The surface considered here belongs to a YCII-related domain-containing protein from Alphaproteobacteria. It is formed by helices and neighbouring loops, and presents a mixture of charged, polar and hydrophobic side chains. The binder is a minibinder of 76 residues with three helices.

The target sequence is: MFFLMENIHHPGKQDERDRLRPDHRDWVGSGGNGLCSVLIGSALWNDDGDAIGHWGVLEADTLADARTFAEGDPFYTQGVVADLKLTRLADGFQAQRISERMSPAIP

The binder starts as: SLSKKEQEAAVELVAALVRNRLKSGERDVEALLEIGVRFVEKGHKYKGLPEEEVAELIEKVLKRARKEIKEFFAKQ

The predicted pose of the binder on its target:
Amino acid sequence: MFFLMENIHHPGKQDERDRLRPDHRDWVGSGGNGLCSVLIGSALWNDDGDAIGHWGVLEADTLADARTFAEGDPFYTQGVVADLKLTRLADGFQAQRISERMSPAIP
Amino acid sequence: SLSKKEQEAAVELVAALVRNRLKSGERDVEALLEIGVRFVEKGHKYKGLPEEEVAELIEKVLKRARKEIKEFFAKQ
């Protein structure tokens, strides 16, 4: 199954976000130690270029795995994330249009 | 083999995951414990470890998860 993950960050957490970013990138790059495969994602910016959230497209066996991945992220466990939304993508989602994933495929 | 620090990091993360799921309204104890089991079984850091070491880590994370569940329900 494929999911859209959307995270909105607390205002005023930029310093915490910047400190956590290397750990966040490690979590994403491993797919949460194999819980998910992250196809694509990015920070979300406001018009001034400040990070206000992050998003990604996930592949996971279950919604529970996708949720555990999103909630295990250092940005979430350390209080940078204010709101998390997971939405299942339609079965017709064309994952093959993404030529190189951000993390290894799930087995 | 995993260091003591690595084992404790896994235990603390599973504890945080279980606490957050309880706060979000999950009440199925089996579903909560499964968080810890799947985290270890799918973990890239744990691939290639002896089966005995994987089982021991699962026991540690489940022991902690049960403690978190018990403490949460004691406050209801």

All structures and binding outcomes below are computed predictions, and none comes from an experiment. Each design is made from the current lead, meaning the best design so far, and is compared with it. Changes are always made in the binder.

The first design changes leucine 17 to asparagine in helix 1 and lysine 42 to asparagine in helix 2. The starting binder cannot be placed reliably on the target, so neither residue has known partners. Judged against the current lead, this variant's predicted hold on the target is looser. Its placement is also uncertain, leaving no contacts to explain the result, and the starting design is kept.

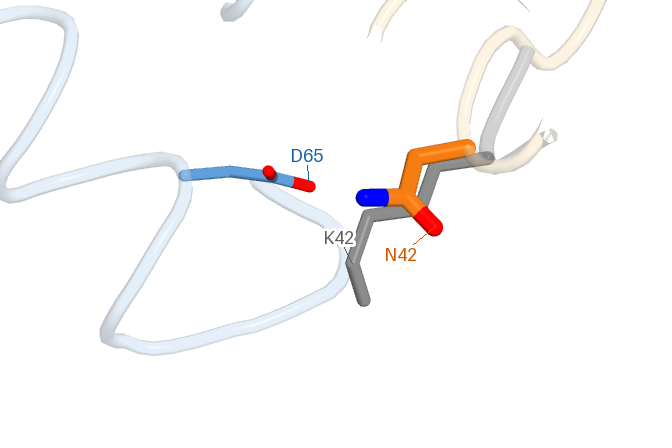
Lysine 42 to asparagine near the target's Asp65, with the old binder laid onto the new pose, the old side chain in gray, the new one in orange and the target residue in blue. The close-ups each come from a single predicted structure, whose polar contacts are dashed; the description keeps to bonds found in a majority of the models.

In helix 2, the next design changes arginine 38 to isoleucine, again with no dependable picture of the original contacts. With the binder so modified, its computed affinity falls. A long, positive side chain has become a branched hydrophobic one, but without a settled pose the loss cannot be traced to an interaction.

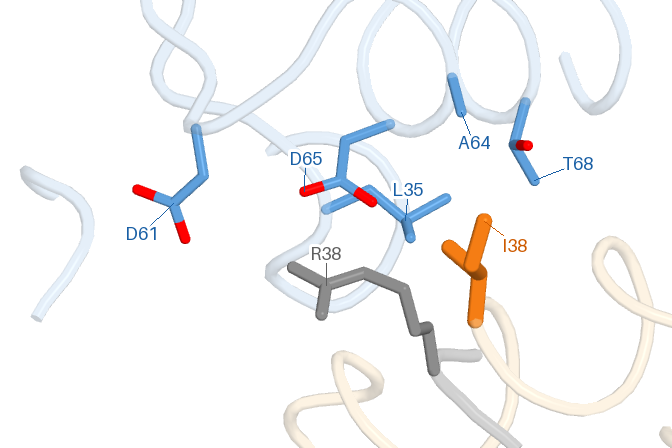
Arginine 38 to isoleucine, with the target's Leu35, Asp61, Ala64, Asp65 and Thr68.

Alanine 16 to lysine and serine 24 to glutamine lengthen two small residues of helix 1 whose contacts are undefined. The predicted effect on affinity is highly beneficial, and this design becomes the current lead. The binder now takes a definite position. Lys16 rests against the target's Thr77 and hydrogen bonds to its backbone, while Gln24 hydrogen bonds to the target's Tyr76. Longer polar side chains plausibly reach partners that short ones cannot, although the gain cannot be divided between them.

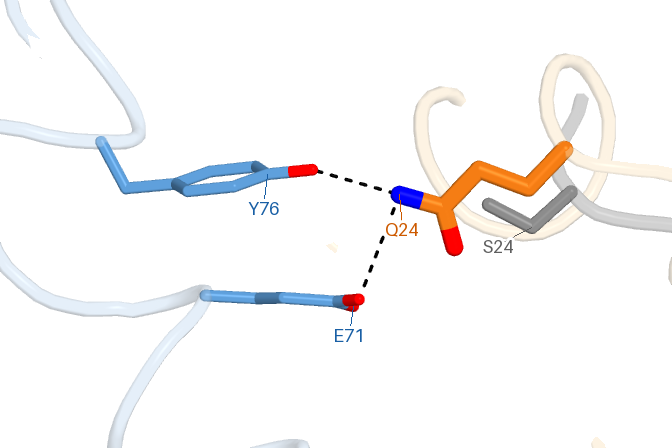
Serine 24 to glutamine, beside the target's Glu71 and Tyr76.

Lysine 16 to glutamate is then paired with histidine 44 to glycine in helix 2. Lys16 engages the target's Thr77, while His44 lies against the target's Asn33, Gly34 and Pro104 and hydrogen bonds to Asn33 through its backbone. In this variant, interaction with the target is expected to be disfavoured. Glu16 only grazes the target's Thr77 and Gln78, and Gly44 keeps the backbone bonding without the packing. The binder's Arg38 also loses its salt bridge to the target's Asp61. Part of the cost may be that glutamate, unlike lysine, cannot donate a hydrogen bond to a backbone carbonyl.

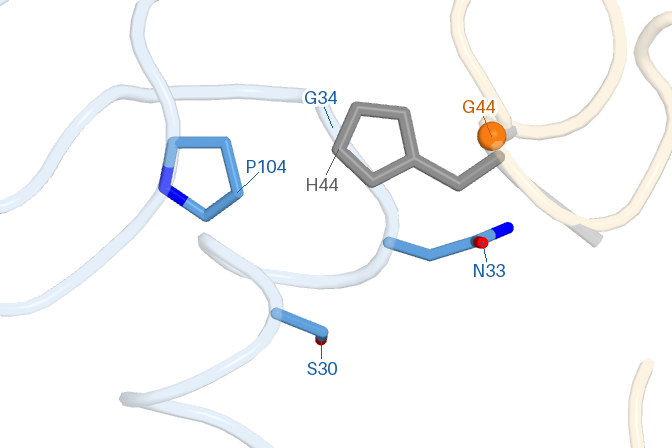
Histidine 44 to glycine, with the target's Ser30, Asn33, Gly34 and Pro104.

Helix 3 receives alanine 55 to glutamate and lysine 75 to serine, at positions with no consistent target contact. Given these changes, the binder is predicted to bind better, and both are carried forward. Neither new residue engages the target, and the binder's His44 ceases to pack against the target's Pro104, so the contacts do not explain the gain.

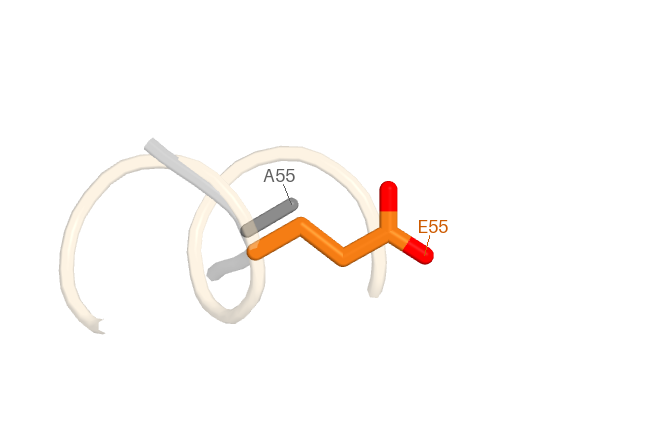
Alanine 55 to glutamate, with no target residue near enough to draw.

Leucine 17 to alanine shortens a side chain that leans on the target's Glu71. The modelled binding of this variant is much weaker than that of the current lead. Ala17 scarcely reaches Glu71, and its neighbours rearrange. The binder's Arg21 gives up packing against Glu71 and hydrogen bonds to the target's Thr68 and Ala64 backbone, while Gln24 moves its hydrogen bond from the target's Tyr76 to Glu71. The bulk of leucine probably helps to seat helix 1, which would also fit the earlier result with asparagine.

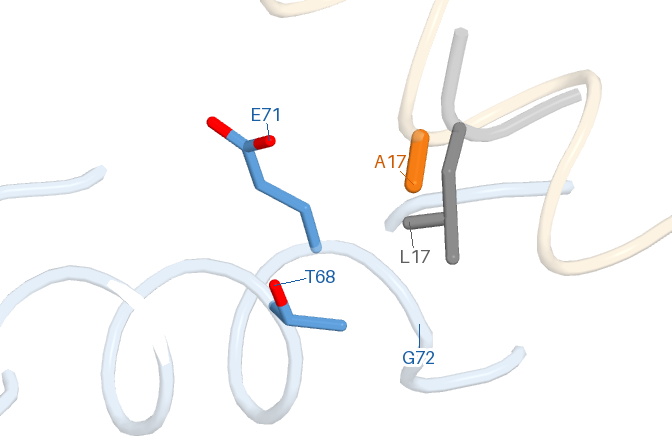
Leucine 17 to alanine, facing the target's Thr68, Glu71 and Gly72.

The following design combines isoleucine 35 to tyrosine with arginine 38 to histidine, both in helix 2. Ile35 just brushes the target's Thr68, whereas Arg38 forms salt bridges with the target's Asp61 and Asp65. Relative to the current lead, the computed hold is far looser, and the binder no longer has a reliable position. Histidine, shorter and mostly uncharged, is presumably a poor partner for aspartates, though crowding by the tyrosine could also contribute.

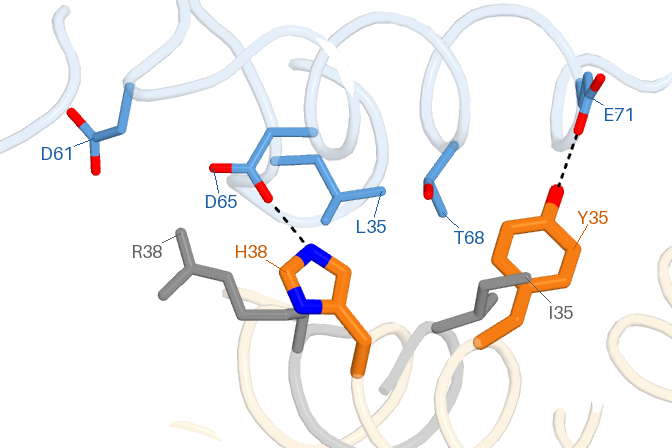
Arginine 38 to histidine and isoleucine 35 to tyrosine, with the target's Leu35, Asp61, Asp65, Thr68 and Glu71.

Tyrosine 46 to histidine alters a helix 2 ring that covers the target's Ser30, Asn33 and Gly34. Through this change, predicted affinity holds roughly steady, and the current lead is retained. His46 still meets Asn33 and Gly34, though not Ser30, and the binder's Arg38 gains packing against the target's Asp65. A smaller flat ring appears adequate against this loop.

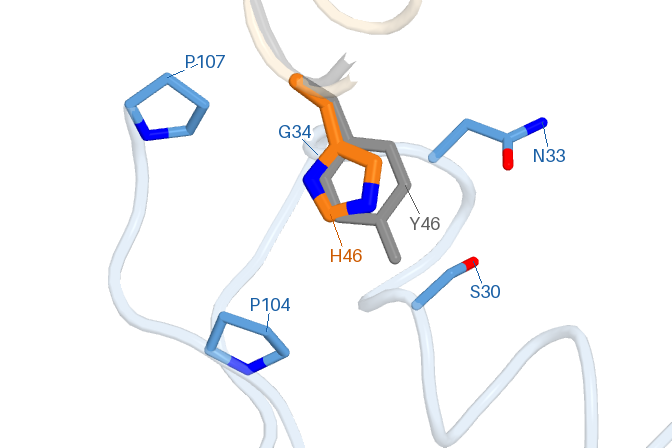
Tyrosine 46 to histidine, among the target's Ser30, Asn33, Gly34, Pro104 and Pro107.

Lysine 4 to glutamate in helix 1 and phenylalanine 73 to leucine in helix 3 affect residues without lasting target contacts. The expected effect on affinity is beneficial, and both enter the current lead. The new residues likewise have no regular partners on the target. An influence on the binder's own fold or overall charge is possible, but the contacts offer no explanation.

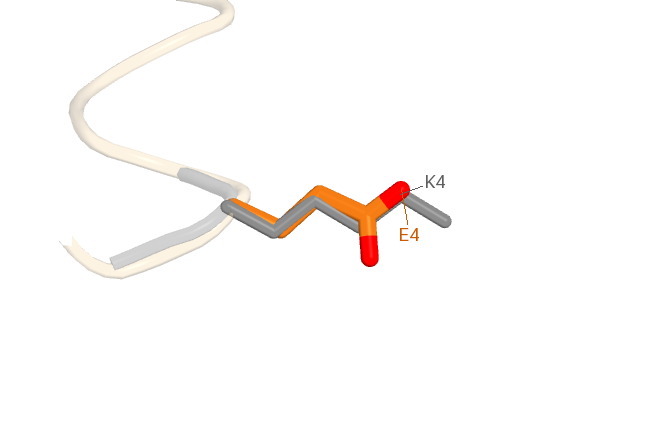
Lysine 4 to glutamate, with no target residue within drawing distance.

Glutamine 24 to proline replaces a residue that now hydrogen bonds to the target's Arg67 and Tyr76. Under this change, interaction is predicted to be strongly disfavoured, and no trustworthy pose remains. Proline cannot make glutamine's side-chain hydrogen bonds and lacks the backbone amide hydrogen that sustains a helix, so it may disturb both the interface and helix 1.

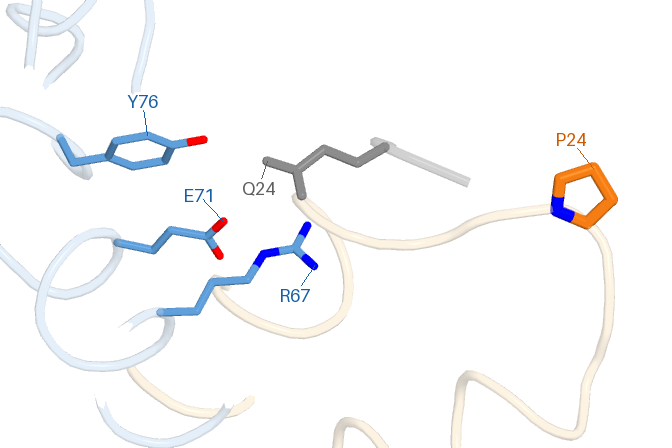
Glutamine 24 to proline, with the variant laid onto the earlier design's pose beside the target's Arg67, Glu71 and Tyr76.

Histidine 44 to arginine revisits a position that, in the current lead, has no persistent contact with the target. If given arginine here, the binder is expected to bind better, and the change is kept. Arg44 finds no stable partner either. Elsewhere, the binder's Lys16 regains packing against the target's Thr77, and Arg38 loses its salt bridge to the target's Asp61. The benefit seems indirect, and these shifts do not clearly account for it.

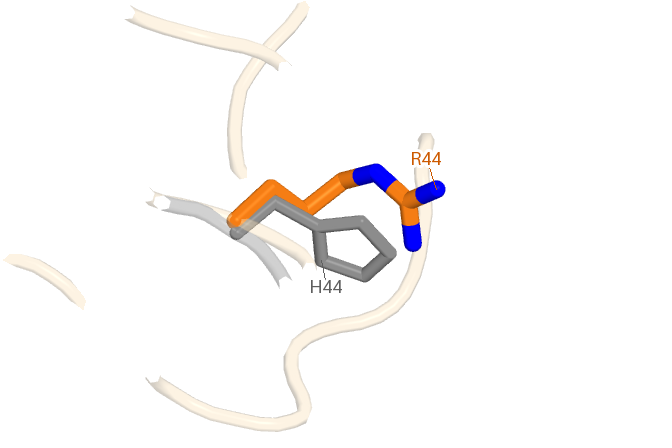
Histidine 44 to arginine, with no target residue close enough to show.

Leucine 13 to phenylalanine and glutamine 24 to glutamate come together in helix 1. Leu13 sits against the target's Trp27 and Gly72, and Gln24 bonds to the target's Arg67 and Tyr76. This variant's computed binding is far weaker than that of the current lead. Phe13 keeps the leucine's partners and adds the target's Thr68, and the binder's Lys16 gains a hydrogen bond to the target's Thr77 backbone. Glu24, however, retains Tyr76 but loses Arg67, and lies close to the target's negatively charged Glu71. Repulsion is a plausible cause, although the larger ring may also fit poorly.

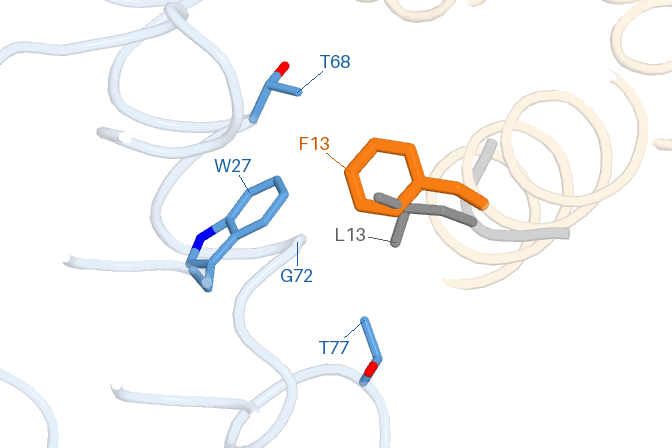
Leucine 13 to phenylalanine, with the target's Trp27, Thr68, Gly72 and Thr77.

Arginine 38 to alanine, made alone, trims a residue that both packs against and forms a salt bridge with the target's Asp65. Compared with the current lead, the modelled hold is looser. Ala38 hardly meets Asp65. The binder's Lys42 picks up a salt bridge to that aspartate, while Arg21 loses its packing and salt bridge with the target's Glu71. A long, positive side chain at position 38 thus appears to suit this acidic patch, in agreement with the isoleucine and histidine designs.

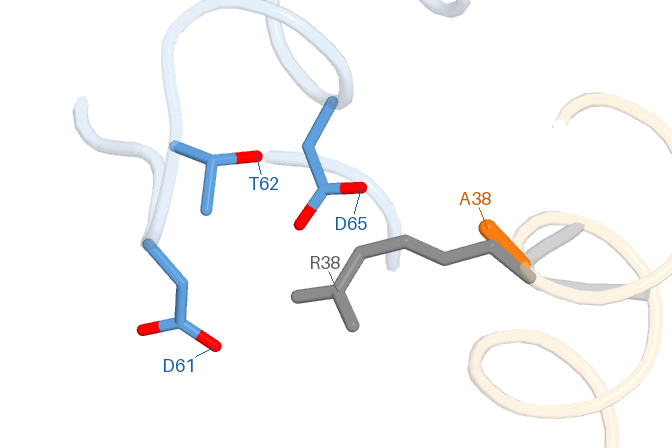
Arginine 38 to alanine, near the target's Asp61, Thr62 and Asp65.

Another design changes leucine 13 to valine and asparagine 20 to histidine. Leu13 contacts the target's Trp27 and Gly72, while Asn20, further along helix 1, only skims the target's Tyr76. With these modifications, predicted affinity falls sharply. Val13 keeps Trp27 but loses Gly72. His20 packs against the target's Glu71 and Tyr76 and hydrogen bonds to the latter, as the binder's Gln24 loses its bond to Tyr76 and Arg21 its packing against Glu71. New contacts, from Lys42 to the target's Asp65 and from Tyr46 to the target's Pro104, evidently do not compensate. Valine may be too short, or histidine may displace its neighbours.

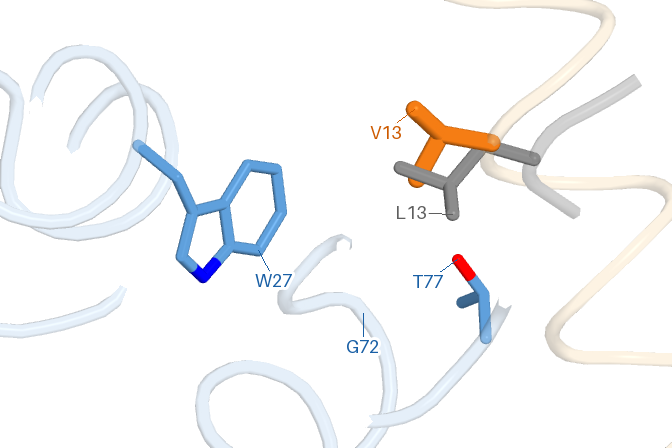
Leucine 13 to valine, with the target's Trp27, Gly72 and Thr77.

Lysine 42 to tyrosine and tyrosine 46 to lysine exchange side chains one helical turn apart. Lys42 lies along the target's Leu35 and forms a salt bridge with its Asp61, and Tyr46 covers the target's Ser30, Asn33 and Gly34. The computed effect on affinity is severely detrimental, and the binder can no longer be placed with confidence. Since the composition is unchanged, the location of the charge, the ring or both appears to matter.

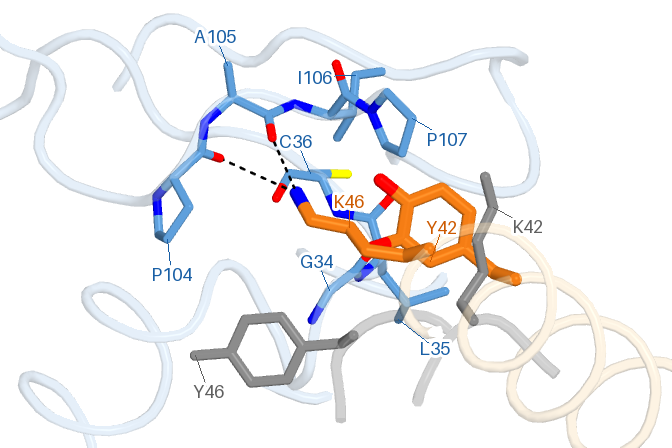
Lysine 42 to tyrosine and tyrosine 46 to lysine, with target residues including Gly34, Leu35, Pro104 and Pro107.

Glycine 43 to serine adds a side chain where the backbone of helix 2 hydrogen bonds to that of the target's Asn33. In this variant, interaction is predicted to be essentially unaffected, and the glycine stays. Ser43 preserves the bond, and the binder's Arg38 recovers a salt bridge with the target's Asp61. A contact between backbones can presumably accommodate a small side chain.

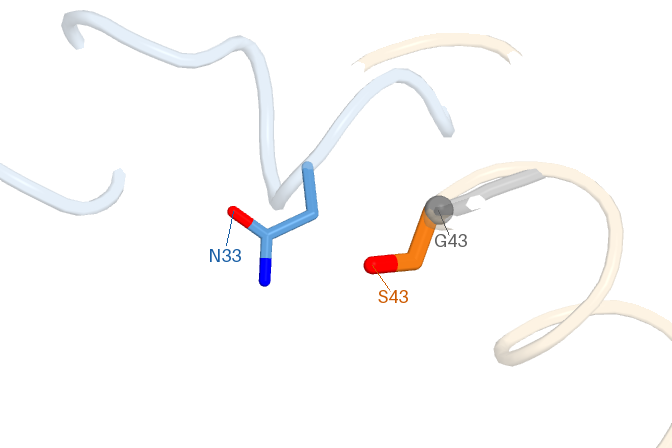
Glycine 43 to serine, beside the target's Asn33.

Leucine 13 to isoleucine and glutamine 24 to arginine alter, respectively, the packing against the target's Trp27 and Gly72 and the hydrogen bonding to its Arg67 and Tyr76. Given this pair, the binder is expected to bind worse. Ile13 retains only Trp27, and Arg24 makes just glancing contact with the target's Glu71 and Tyr76. The binder's Leu17 now reaches Gly72, and Lys42 pairs with the target's Asp65. Branching near the backbone, shared by isoleucine and valine, may hinder contact with Gly72, while arginine is probably a poor neighbour for the target's Arg67.

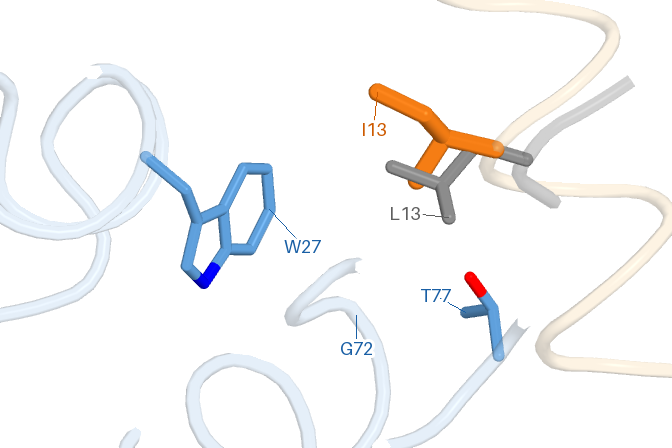
Leucine 13 to isoleucine, with the target's Trp27, Gly72 and Thr77.

Arginine 38 to asparagine and phenylalanine 39 to serine change adjacent residues of helix 2. Arg38 pairs with the target's Asp65, and Phe39 nestles against the target's Trp27 and Leu35. The predicted binding of this variant is much weaker than that of the current lead. Asn38 offers Asp65 a hydrogen bond in place of a salt bridge, which the binder's Lys42 now supplies, and Ser39 merely grazes the target's Thr68. Lost hydrophobic packing probably adds to the cost of the lost charge, although position 39 is never changed alone.

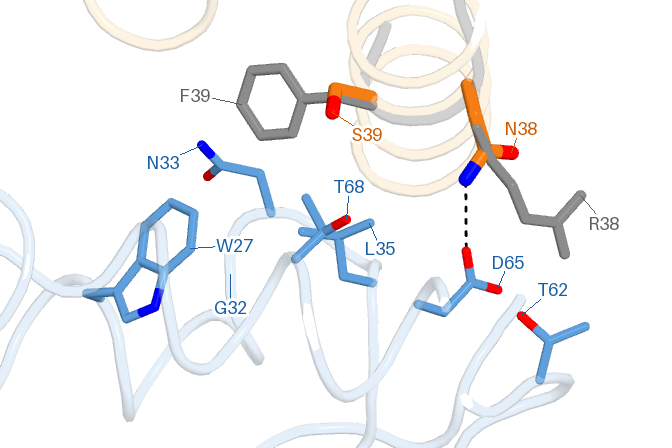
Arginine 38 to asparagine and phenylalanine 39 to serine, with target residues including Trp27, Leu35, Asp65 and Thr68.

The best design overall is therefore the one made by changing histidine 44 to arginine, which also carries Glu4, Lys16, Gln24, Glu55, Leu73 and Ser75. It is predicted to bind far better than the starting design, and its interface is modelled with confidence.

Its sequence is: SLSEKEQEAAVELVAKLVRNRLKQGERDVEALLEIGVRFVEKGRKYKGLPEEEVEELIEKVLKRARKEIKEFLASQ

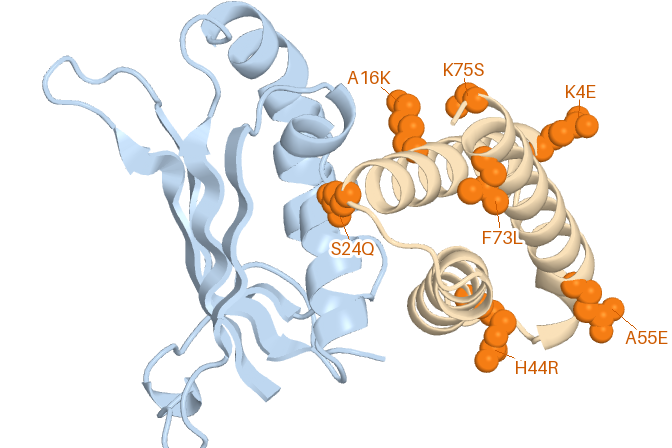
The whole final complex, with the target in pale blue, the binder in pale orange and the side chains that differ from the start as orange spheres.

Against this target, the predictions favour an interface carried by helices 1 and 2. On helix 1, they favour leucine at position 13 against the target's Trp27 and Gly72, lysine at 16 against its Thr77, and leucine at 17 against its Glu71, with which the binder's Arg21 forms a salt bridge. Position 24 is best served by glutamine, a neutral amide that hydrogen bonds to the target's Arg67 and Tyr76. On helix 2, they favour long positive side chains at 38 and 42 for the target's Asp65 and Asp61, and a hydrophobic ring at 39 for its Trp27 and Leu35. Beside the target's Asn33, glycine or serine serves at 43 and tyrosine or histidine at 46, while the binder's Lys45 rests against the target's Pro107. Arg44 and the paired changes away from the interface are favoured for reasons the contacts do not reveal.

The predictions disfavour shortening Leu17, removing the charged side chain at 38 and placing proline at 24. With less certainty, because the changes come in pairs, they also argue against either charge at 24, an acid at 16, histidine at 20, tyrosine at 35, and replacing Leu13, Phe39 or Lys42.